The target was a WWE domain-containing protein from Umbelopsis, possibly a single domain of it.

Target sequence: MANTRWVYASGSHWVNFDRSTSQAIEKLFYVGAAGWVHVRAFGGQVYVNAPACYVCASNGYRFTIARIIE

The starting binder was an antibody Fv: VH: QVQLQESGPGLVKPSQTLSLTCSFSGFSLSTFDVGVGWIRQPSGKGLEWLAHISYNDGKIYNPSLKSRLTISKDTSKNQVSLKITSVTAADTAVYFCARGFLPKVIIYDWGQGTLVTVSS VL: DIQMTQSTSSLSASVGDRVTITCRASQDIFRILSWYQQKPGKAVKLLIYYAGILKSGVPSRFSGSGSGTDYTLTISSLQQEDFATYFCLQSESYPLTFGQGTKLEIK

Predicted complex (target, then binder):
């Protein structure tokens, strides 16, 4: 497996998820699942759809995410 | 180091089937999130994406050519093949294979390309 | 299908110049855009993916920016080896589609 991490869009910039969140997203992606992950930076649960490259907060607001290959 | 190399017939007559093979090294199609795709470029023109096959045998085709394209892989030989049926002069191009990563098929490493000419 | 438009087909500049190449998508592609360099007789090289992530090993004079439908590739100080054609590619939706290319000529 390549050394990878996940980031989210903040305007025109990419911001790293914390390590535990990035690992949770990678696990969902690896098994082909979508699901809720608690993310402190977002103030709670976000719905992660890694194949589609987005997360969605419970209020419906959506962020693009990306998988960086290092 | 990752390398991809295309091989093809060079010259194909109209109405025949064009067969292309991509041989690669430095990665395996057994690797999660990896695949190989095909792109072509007619002389002096832009690039056109054709197809992609992923490690799990997921196949995606450009819908404008889908009825004429077949992509396949042989993971043990590190090869991916593309067939294009019923070729015409419009299929004359340089054909590239490339390694891509999921999600969203980021095209990452390219071969050098092989010219295929369709001519009587 | 998402159309990608590079409005400038050819651009001339001198070594040391700052060069900007633009790419517009026909709809939002959510920064899922890559930039490529093509030189005759050489394999196409990925420069930037996800609009702004520099591929490992690519010189830092290359950078990318943009969101929504408008994206740019910038070369901060043009070098002799940067003579090439540059393409953008969207990967948000299938089929994957390229811009027409911008040929950069060095005086």
């Amino acid at each position: 497996m390549a050394n990878t991490r996940w980031v989210y869009a903040s305007g025109s910039h990419w911001v790293n998820f914390d390590r535990s969140t990035s690992q949770a997203i990678e696990k969902l992606f690896y098994v082909g699942a979508a699901g809720w992950v608690h993310v402190r930076a977002f103030g709670g649960q976000v719905y992660v759809n890694a194949p589609a490259c987005y997360v969605c907060a419970s209020n419906g607001y959506r962020f693009t995410i990306a998988r960086i290959i290092e | 180091q990752v390398q991809l190399q295309e091989s093809g017939p060079g010259l194909v007559k109209p109405s025949q089937t064009l067969s292309l093979t991509c041989s690669f090294s430095g990665f395996s199609l057994s690797t999660f999130d990896v695949g190989v795709g095909w792109i072509r470029q007619p002389s002096g023109k832009g690039l056109e994406w054709l197809a992609h096959i992923s490690y799990n045998d997921g196949k995606i085709y450009n819908p404008s050519l889908k009825s004429r394209l077949t992509i396949s892989k042989d993971t043990s030989k590190n090869q991916v093949s593309l067939k294009i049926t019923s070729v015409t002069a419009a299929d004359t191009a340089v054909y590239f294979c490339a390694r891509g990563f999921l999600p969203k098929v980021i095209i990452y490493d390219w071969g050098q390309g092989t010219l295929v000419t369709v001519s009587s | 299908d998402i159309q990608m438009t590079q409005s400038t087909s050819s651009l001339s500049a001198s070594v040391g110049d700052r060069v900007t190449i633009t790419c517009r998508a026909s709809q939002d592609i959510f920064r899922i855009l890559s930039w490529y360099q093509q030189k005759p007789g050489k394999a196409v090289k990925l420069l930037i993916y996800y609009a702004g992530i520099l591929k490992s090993g690519v010189p830092s004079r290359f950078s990318g920016s943009g969101s929504g439908t408008d994206y740019t590739l910038t070369i901060s100080s043009l070098q002799q080896e940067d003579f090439a054609t540059y393409f953008c590619l969207q990967s948000e939706s299938y089929p994957l589609t390229f811009g027409q290319g911008t040929k950069l000529e060095i005086k």

The site spanned strands carrying Trp14, Cys53 and Thr64 to Ile69, a loop at Ser12, and a helix bearing Phe29 and Tyr30. H: and L: mark the binder's heavy and light chains, unprefixed residues are the target's, and numbering is sequential along each chain. All structures and outcomes were predictions from a model, not measurements.

Step 1 combined H:L102Y and L:R31Y. H:Leu102 had rested on Phe29, while L:Arg31 lay against Ser12 and Trp14, hydrogen bonding to the Ser12 backbone. The pair was expected to enhance affinity greatly and became the current lead. H:Tyr102 kept the Phe29 contact. L:Tyr31 met Ala9, Trp14 and Thr64 and hydrogen bonded to the Gly11 backbone. Its ring plausibly covered this patch better than a flexible, charged chain, though neither mutation was tested alone.

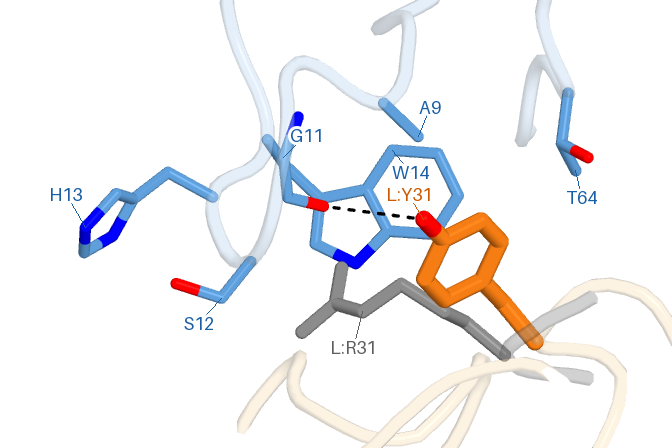
L:R31Y near Ala9, Gly11, Ser12, Trp14 and Thr64, with the old side chain gray, the new one orange and target residues blue. In every panel, a dashed line is a polar contact in that particular model; only those that persist from model to model count as bonds in the text.

Step 2 tried H:D57G and H:Y108R. H:Asp57 had no stable target contact, and H:Tyr108 leaned on Ile69. Predicted affinity was essentially unchanged, so the current lead stayed. H:Gly57 made no lasting contact either, and H:Arg108 only grazed Ile69, suggesting that this contact mattered little.

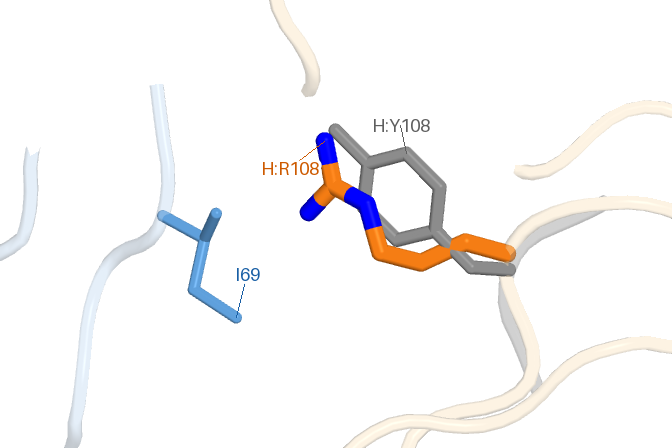
H:Y108R beside Ile69.

Step 3 paired H:I60D, at a position without steady contacts, with L:G52L, where glycine just brushed Trp14. The variant performed on a par with the current lead in silico and was set aside. H:Asp60 found no partner. L:Leu52 reached His13 and Trp14, but the added contact brought no net gain in this pairing.

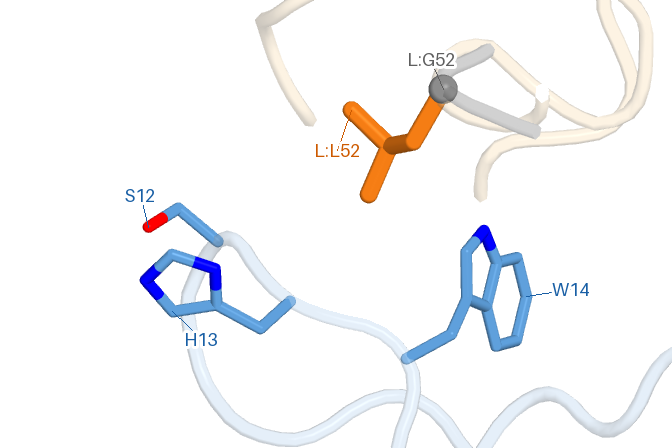
L:G52L beside Ser12, His13 and Trp14.

Step 4 repeated L:G52L alongside L:I32F, whose isoleucine scarcely reached Cys53. This design outperformed the current lead in silico and replaced it. L:Phe32 settled against Cys53 and Thr64, and L:Leu52 again covered His13 and Trp14. L:Tyr50 gained contact with Arg67 and a hydrogen bond to its backbone, while H:Tyr102 and H:Pro103 lost some packing. Given step 3, the larger ring at L:32 probably helped by filling space, perhaps in cooperation with the leucine.

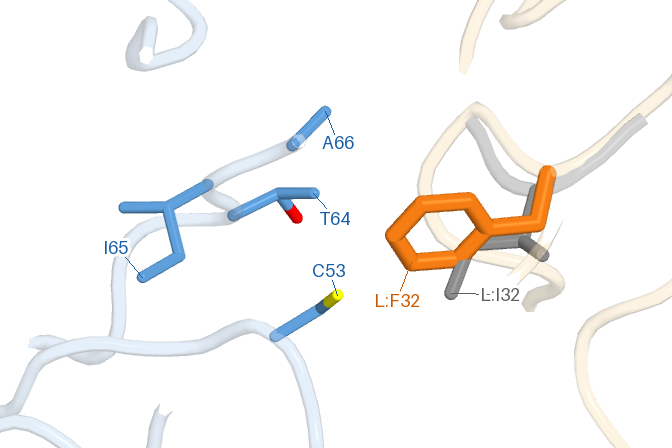
L:I32F near Cys53, Thr64, Ile65 and Ala66.

Step 5 introduced L:Y31T and L:Y50V. L:Tyr31 had contacted Ala9, Gly11, Trp14 and Thr64. L:Tyr50 had spanned Trp14, Ala66 and Arg67, hydrogen bonding through its own backbone to Trp14 and also bonding to the Arg67 backbone. The mutations were expected to reduce affinity and were dropped. L:Thr31 hardly reached Trp14 or Thr64, and L:Val50 retained only the Trp14 interactions. Shrinking both side chains likely left too much of the strands uncovered.

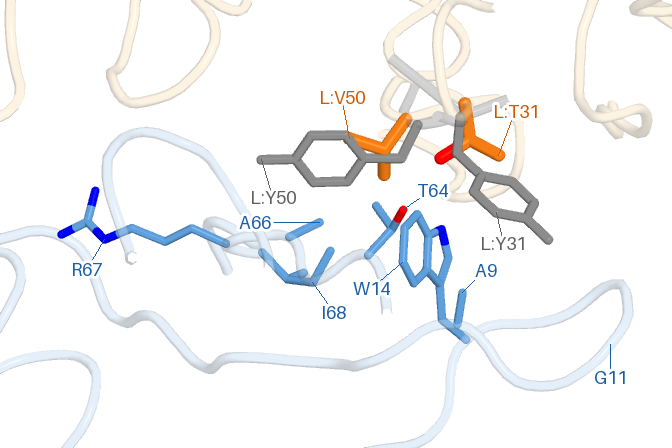
L:Y50V and L:Y31T with Ala9, Gly11, Trp14, Thr64, Ala66 and Arg67.

Step 6 made the reversion L:F32I, at the ring contacting Cys53 and Thr64, together with L:Y50F, at the tyrosine spanning Trp14 to Arg67. It underperformed in silico, and the current lead stood. L:Ile32 only skimmed Cys53. L:Phe50 kept Trp14 and Ala66 and added Cys53, but lost Arg67. Reduced bulk at L:32, the missing hydroxyl at L:50, or both could have been responsible.

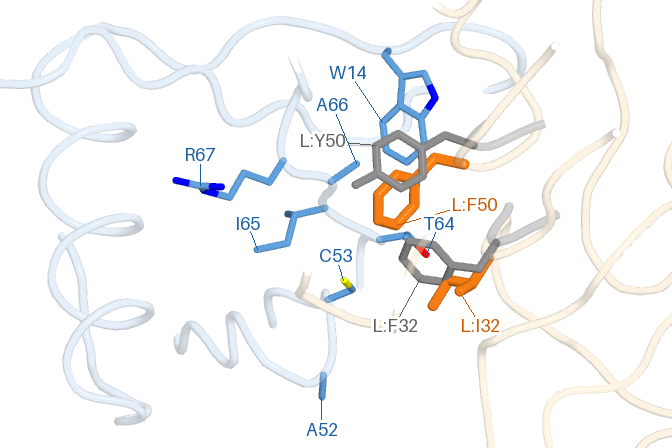
L:Y50F and L:F32I with Trp14, Cys53, Thr64, Ala66 and Arg67.

Step 7 tested L:Y31W and L:I53L. The tyrosine had occupied the patch between Gly11, Trp14 and Thr64, and the isoleucine had touched Trp14. No real change in affinity was expected, and neither was kept. L:Trp31 preserved the packing on Ala9, Trp14 and Thr64 without the Gly11 hydrogen bond, and L:Leu53 still met Trp14. Aromatic coverage at L:31 therefore seemed more important than that bond.

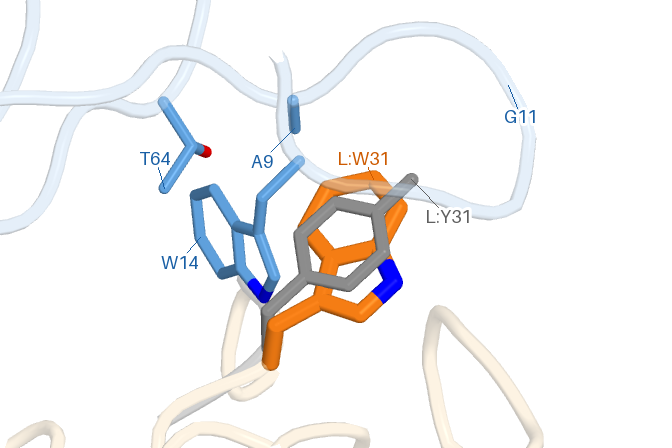
L:Y31W near Ala9, Gly11, Trp14 and Thr64.

Step 8 combined H:Y102I with L:Y50V. H:Tyr102 by then only brushed Phe29 and Arg67, whereas L:Tyr50 contacted Trp14, Ala66 and Arg67. The design roughly matched the current lead in silico and was not adopted. L:Val50 again held only Trp14, but H:Ile102 engaged Phe29, L:Phe32 reached Ala66 and L:Tyr49 met Ile68. These gains may have compensated. Tyrosine at L:50 was evidently replaceable in this setting, which cast suspicion on L:Y31T in step 5.

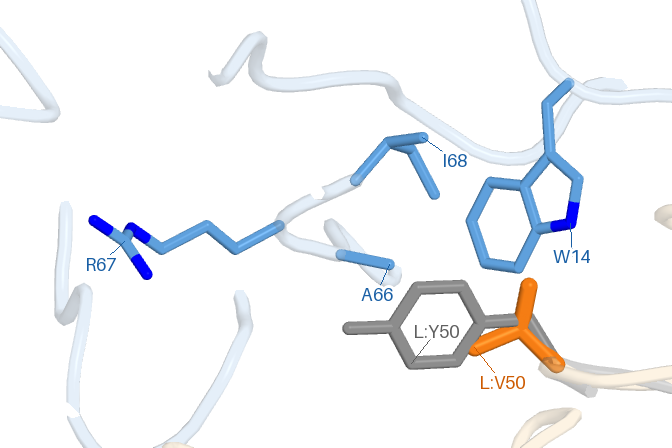
L:Y50V with Trp14, Ala66, Arg67 and Ile68.

Step 9 brought L:F30L and L:L52F. L:Phe30 had made glancing contact with Thr64, and L:Leu52 had covered His13 and Trp14. Expected affinity stayed about level, as did the choice of lead. L:Leu30 remained marginal, while L:Phe52 extended to Ser12 as well. Both positions apparently accepted either hydrophobic shape.

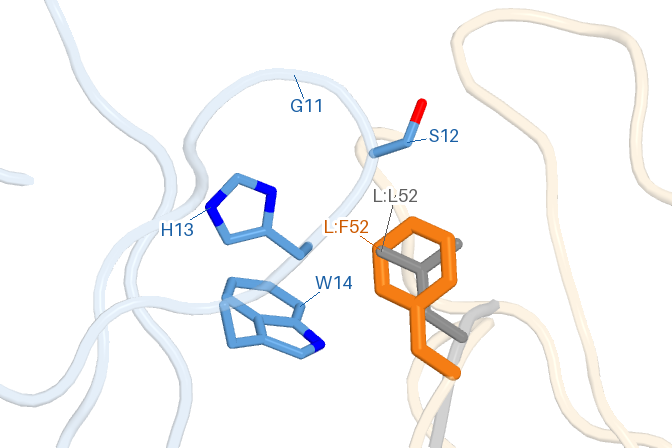
L:L52F near Gly11, Ser12, His13 and Trp14.

Step 10 examined H:F32H and H:K104N. H:Phe32 had sat against Phe29 and Tyr30, and H:Lys104 against Cys53. Together they were expected to reduce affinity sharply and were discarded. H:His32 touched the same aromatics, while H:Asn104 traded Cys53 for a hydrogen bond to the Arg67 backbone. The smaller, more polar histidine may have suited that aromatic patch poorly, or asparagine may have lacked the packing reach of lysine's long chain.

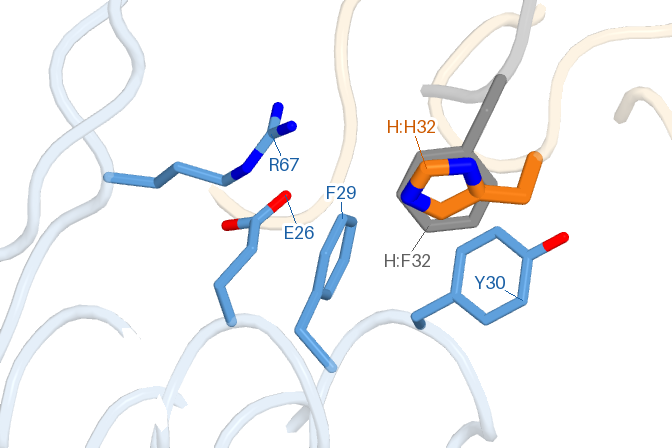
H:F32H near Glu26, Phe29, Tyr30 and Arg67.

Step 11 joined H:Y108F, at the Ile69 contact, to L:Y50M, at the contact with Trp14, Ala66 and Arg67. The result underperformed in silico and was not retained. H:Phe108 still met Ile69. L:Met50 kept Trp14 and Ala66 but lost Arg67, and H:Lys104 slipped off Cys53. Those losses may have contributed, although step 8 showed that losing the Arg67 bond did not always carry a net cost.

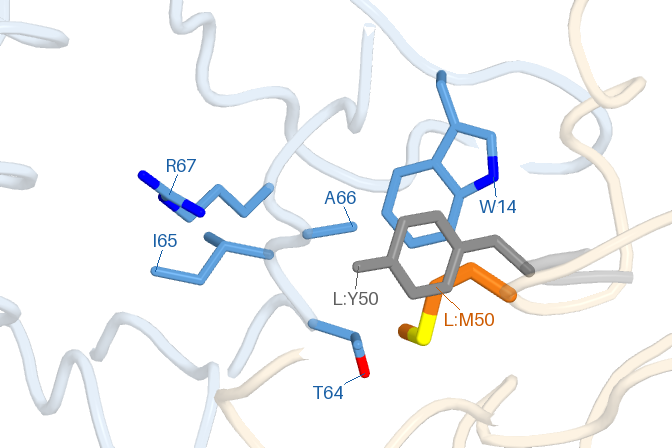
L:Y50M with Trp14, Thr64, Ala66 and Arg67.

Step 12 applied H:F101I and L:I53D, at residues resting on Ile69 and Trp14 respectively. This variant underperformed severely in silico and was abandoned. It could not be placed reliably on the target, so its contacts were unknown. A carboxylate against the Trp14 ring could have been costly to desolvate, but losing the phenyl ring at H:101 might also have mattered.

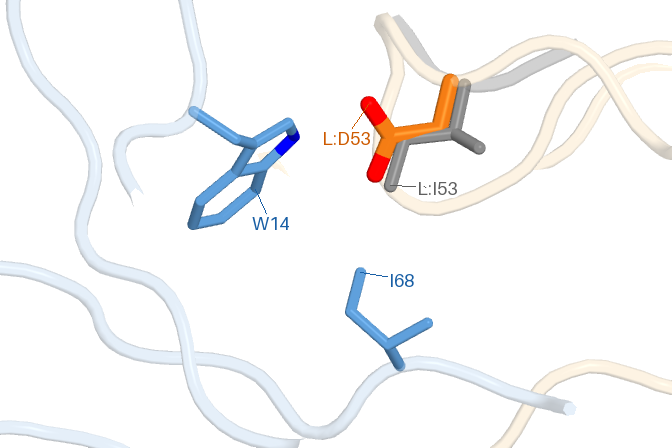
L:I53D near Trp14 and Ile68, with the variant overlaid on the earlier design's pose.

Step 13 coupled L:Y50D with L:L52F. Both original residues had lain on Trp14, with the tyrosine also reaching Ala66 and Arg67, and the leucine His13. The pair was expected to reduce affinity drastically, and the current lead remained. Again no dependable binding pose emerged. Since L:Phe52 had been tolerated in step 9, aspartate was the likelier cause, presumably because it put a charge on a largely nonpolar surface.

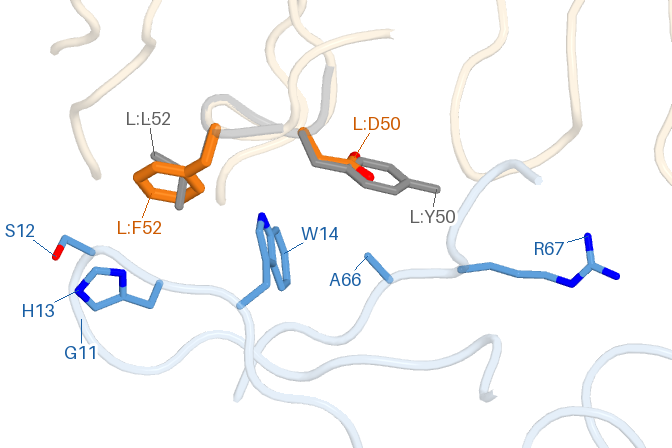
L:Y50D and L:L52F near Ser12, His13, Trp14, Ala66 and Arg67, superimposed on the earlier design's pose.

Step 14 explored H:P103M and L:F30N. H:Pro103 had nestled among Phe29, Cys53 and Arg67, and L:Phe30 had grazed Thr64. In silico the design underperformed by a wide margin, so it went no further. H:Met103 touched Trp6, Phe29 and Cys53 but lost Arg67, and L:Asn30 stayed marginal. These modest contact changes did not explain so large a drop. Proline may have held CDR-H3 in shape, though a cost from the asparagine could not be excluded.

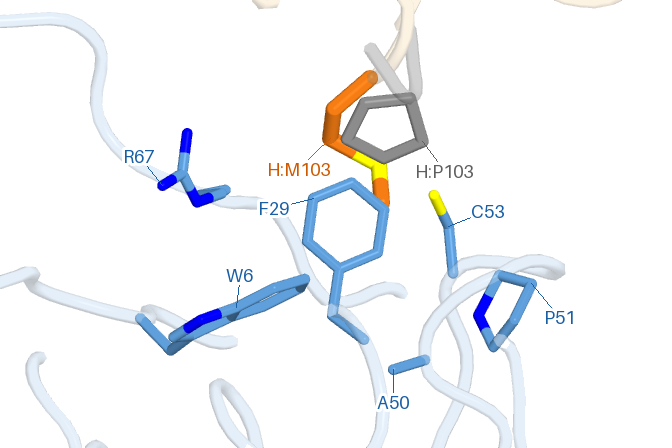
H:P103M among Trp6, Phe29, Pro51, Cys53 and Arg67.

Step 15 combined H:D33A and H:I106V. H:Asp33 had lain against Arg67 and formed a salt bridge with it, while H:Ile106 had no consistent target contact. The mutations were expected to enhance affinity and were both adopted. H:Ala33 met Phe29, H:Phe32 gained Arg67, and H:Pro103 recovered Trp6 and Pro51. Closer nonpolar packing may have outweighed the salt bridge. H:Val106 stayed off the target but could have influenced the loop indirectly.

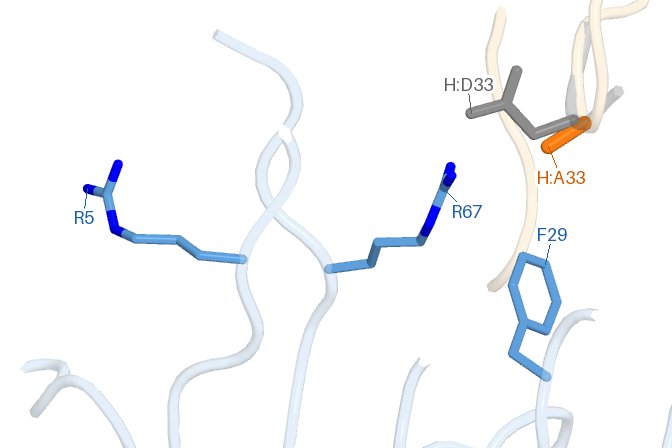
H:D33A near Arg5, Phe29 and Arg67.

That design was the best overall. It carried H:D33A, H:L102Y, H:I106V, L:R31Y, L:I32F and L:G52L, far outperformed the starting Fv in silico, and had a confidently predicted interface.

Final sequences: VH: QVQLQESGPGLVKPSQTLSLTCSFSGFSLSTFAVGVGWIRQPSGKGLEWLAHISYNDGKIYNPSLKSRLTISKDTSKNQVSLKITSVTAADTAVYFCARGFYPKVVIYDWGQGTLVTVSS VL: DIQMTQSTSSLSASVGDRVTITCRASQDIFYFLSWYQQKPGKAVKLLIYYALILKSGVPSRFSGSGSGTDYTLTISSLQQEDFATYFCLQSESYPLTFGQGTKLEIK

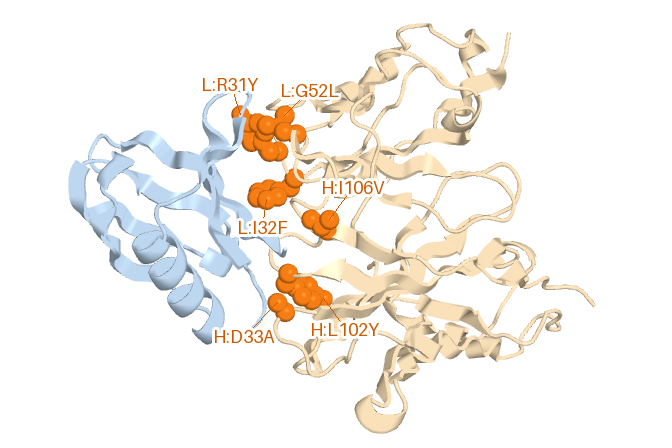
The whole final complex, with the target pale blue, the binder pale orange and side chains that differ from the start as orange spheres.

For this target, the predictions favored broad aromatic and nonpolar coverage of two patches. Around Trp14 and the neighboring strands, they favored tyrosine or tryptophan at L:31, phenylalanine at L:32 against Cys53 and Thor64's strand, leucine or phenylalanine at L:52, and isoleucine or leucine at L:53. Tyrosine was the safest choice at L:50, although valine was tolerated alongside H:Ile102. Around Phe29, they favored phenylalanine at H:32, a small neutral residue at H:33 and proline at H:103, with H:Lys104 kept on Cys53 and H:Phe101 on Ile69. The salt bridge to Arg67 appeared dispensable. The predictions argued against aspartate facing Trp14, shrinking L:31 or L:32, and polar replacement of H:Phe32, with the caution that every mutation had been tested as half of a pair.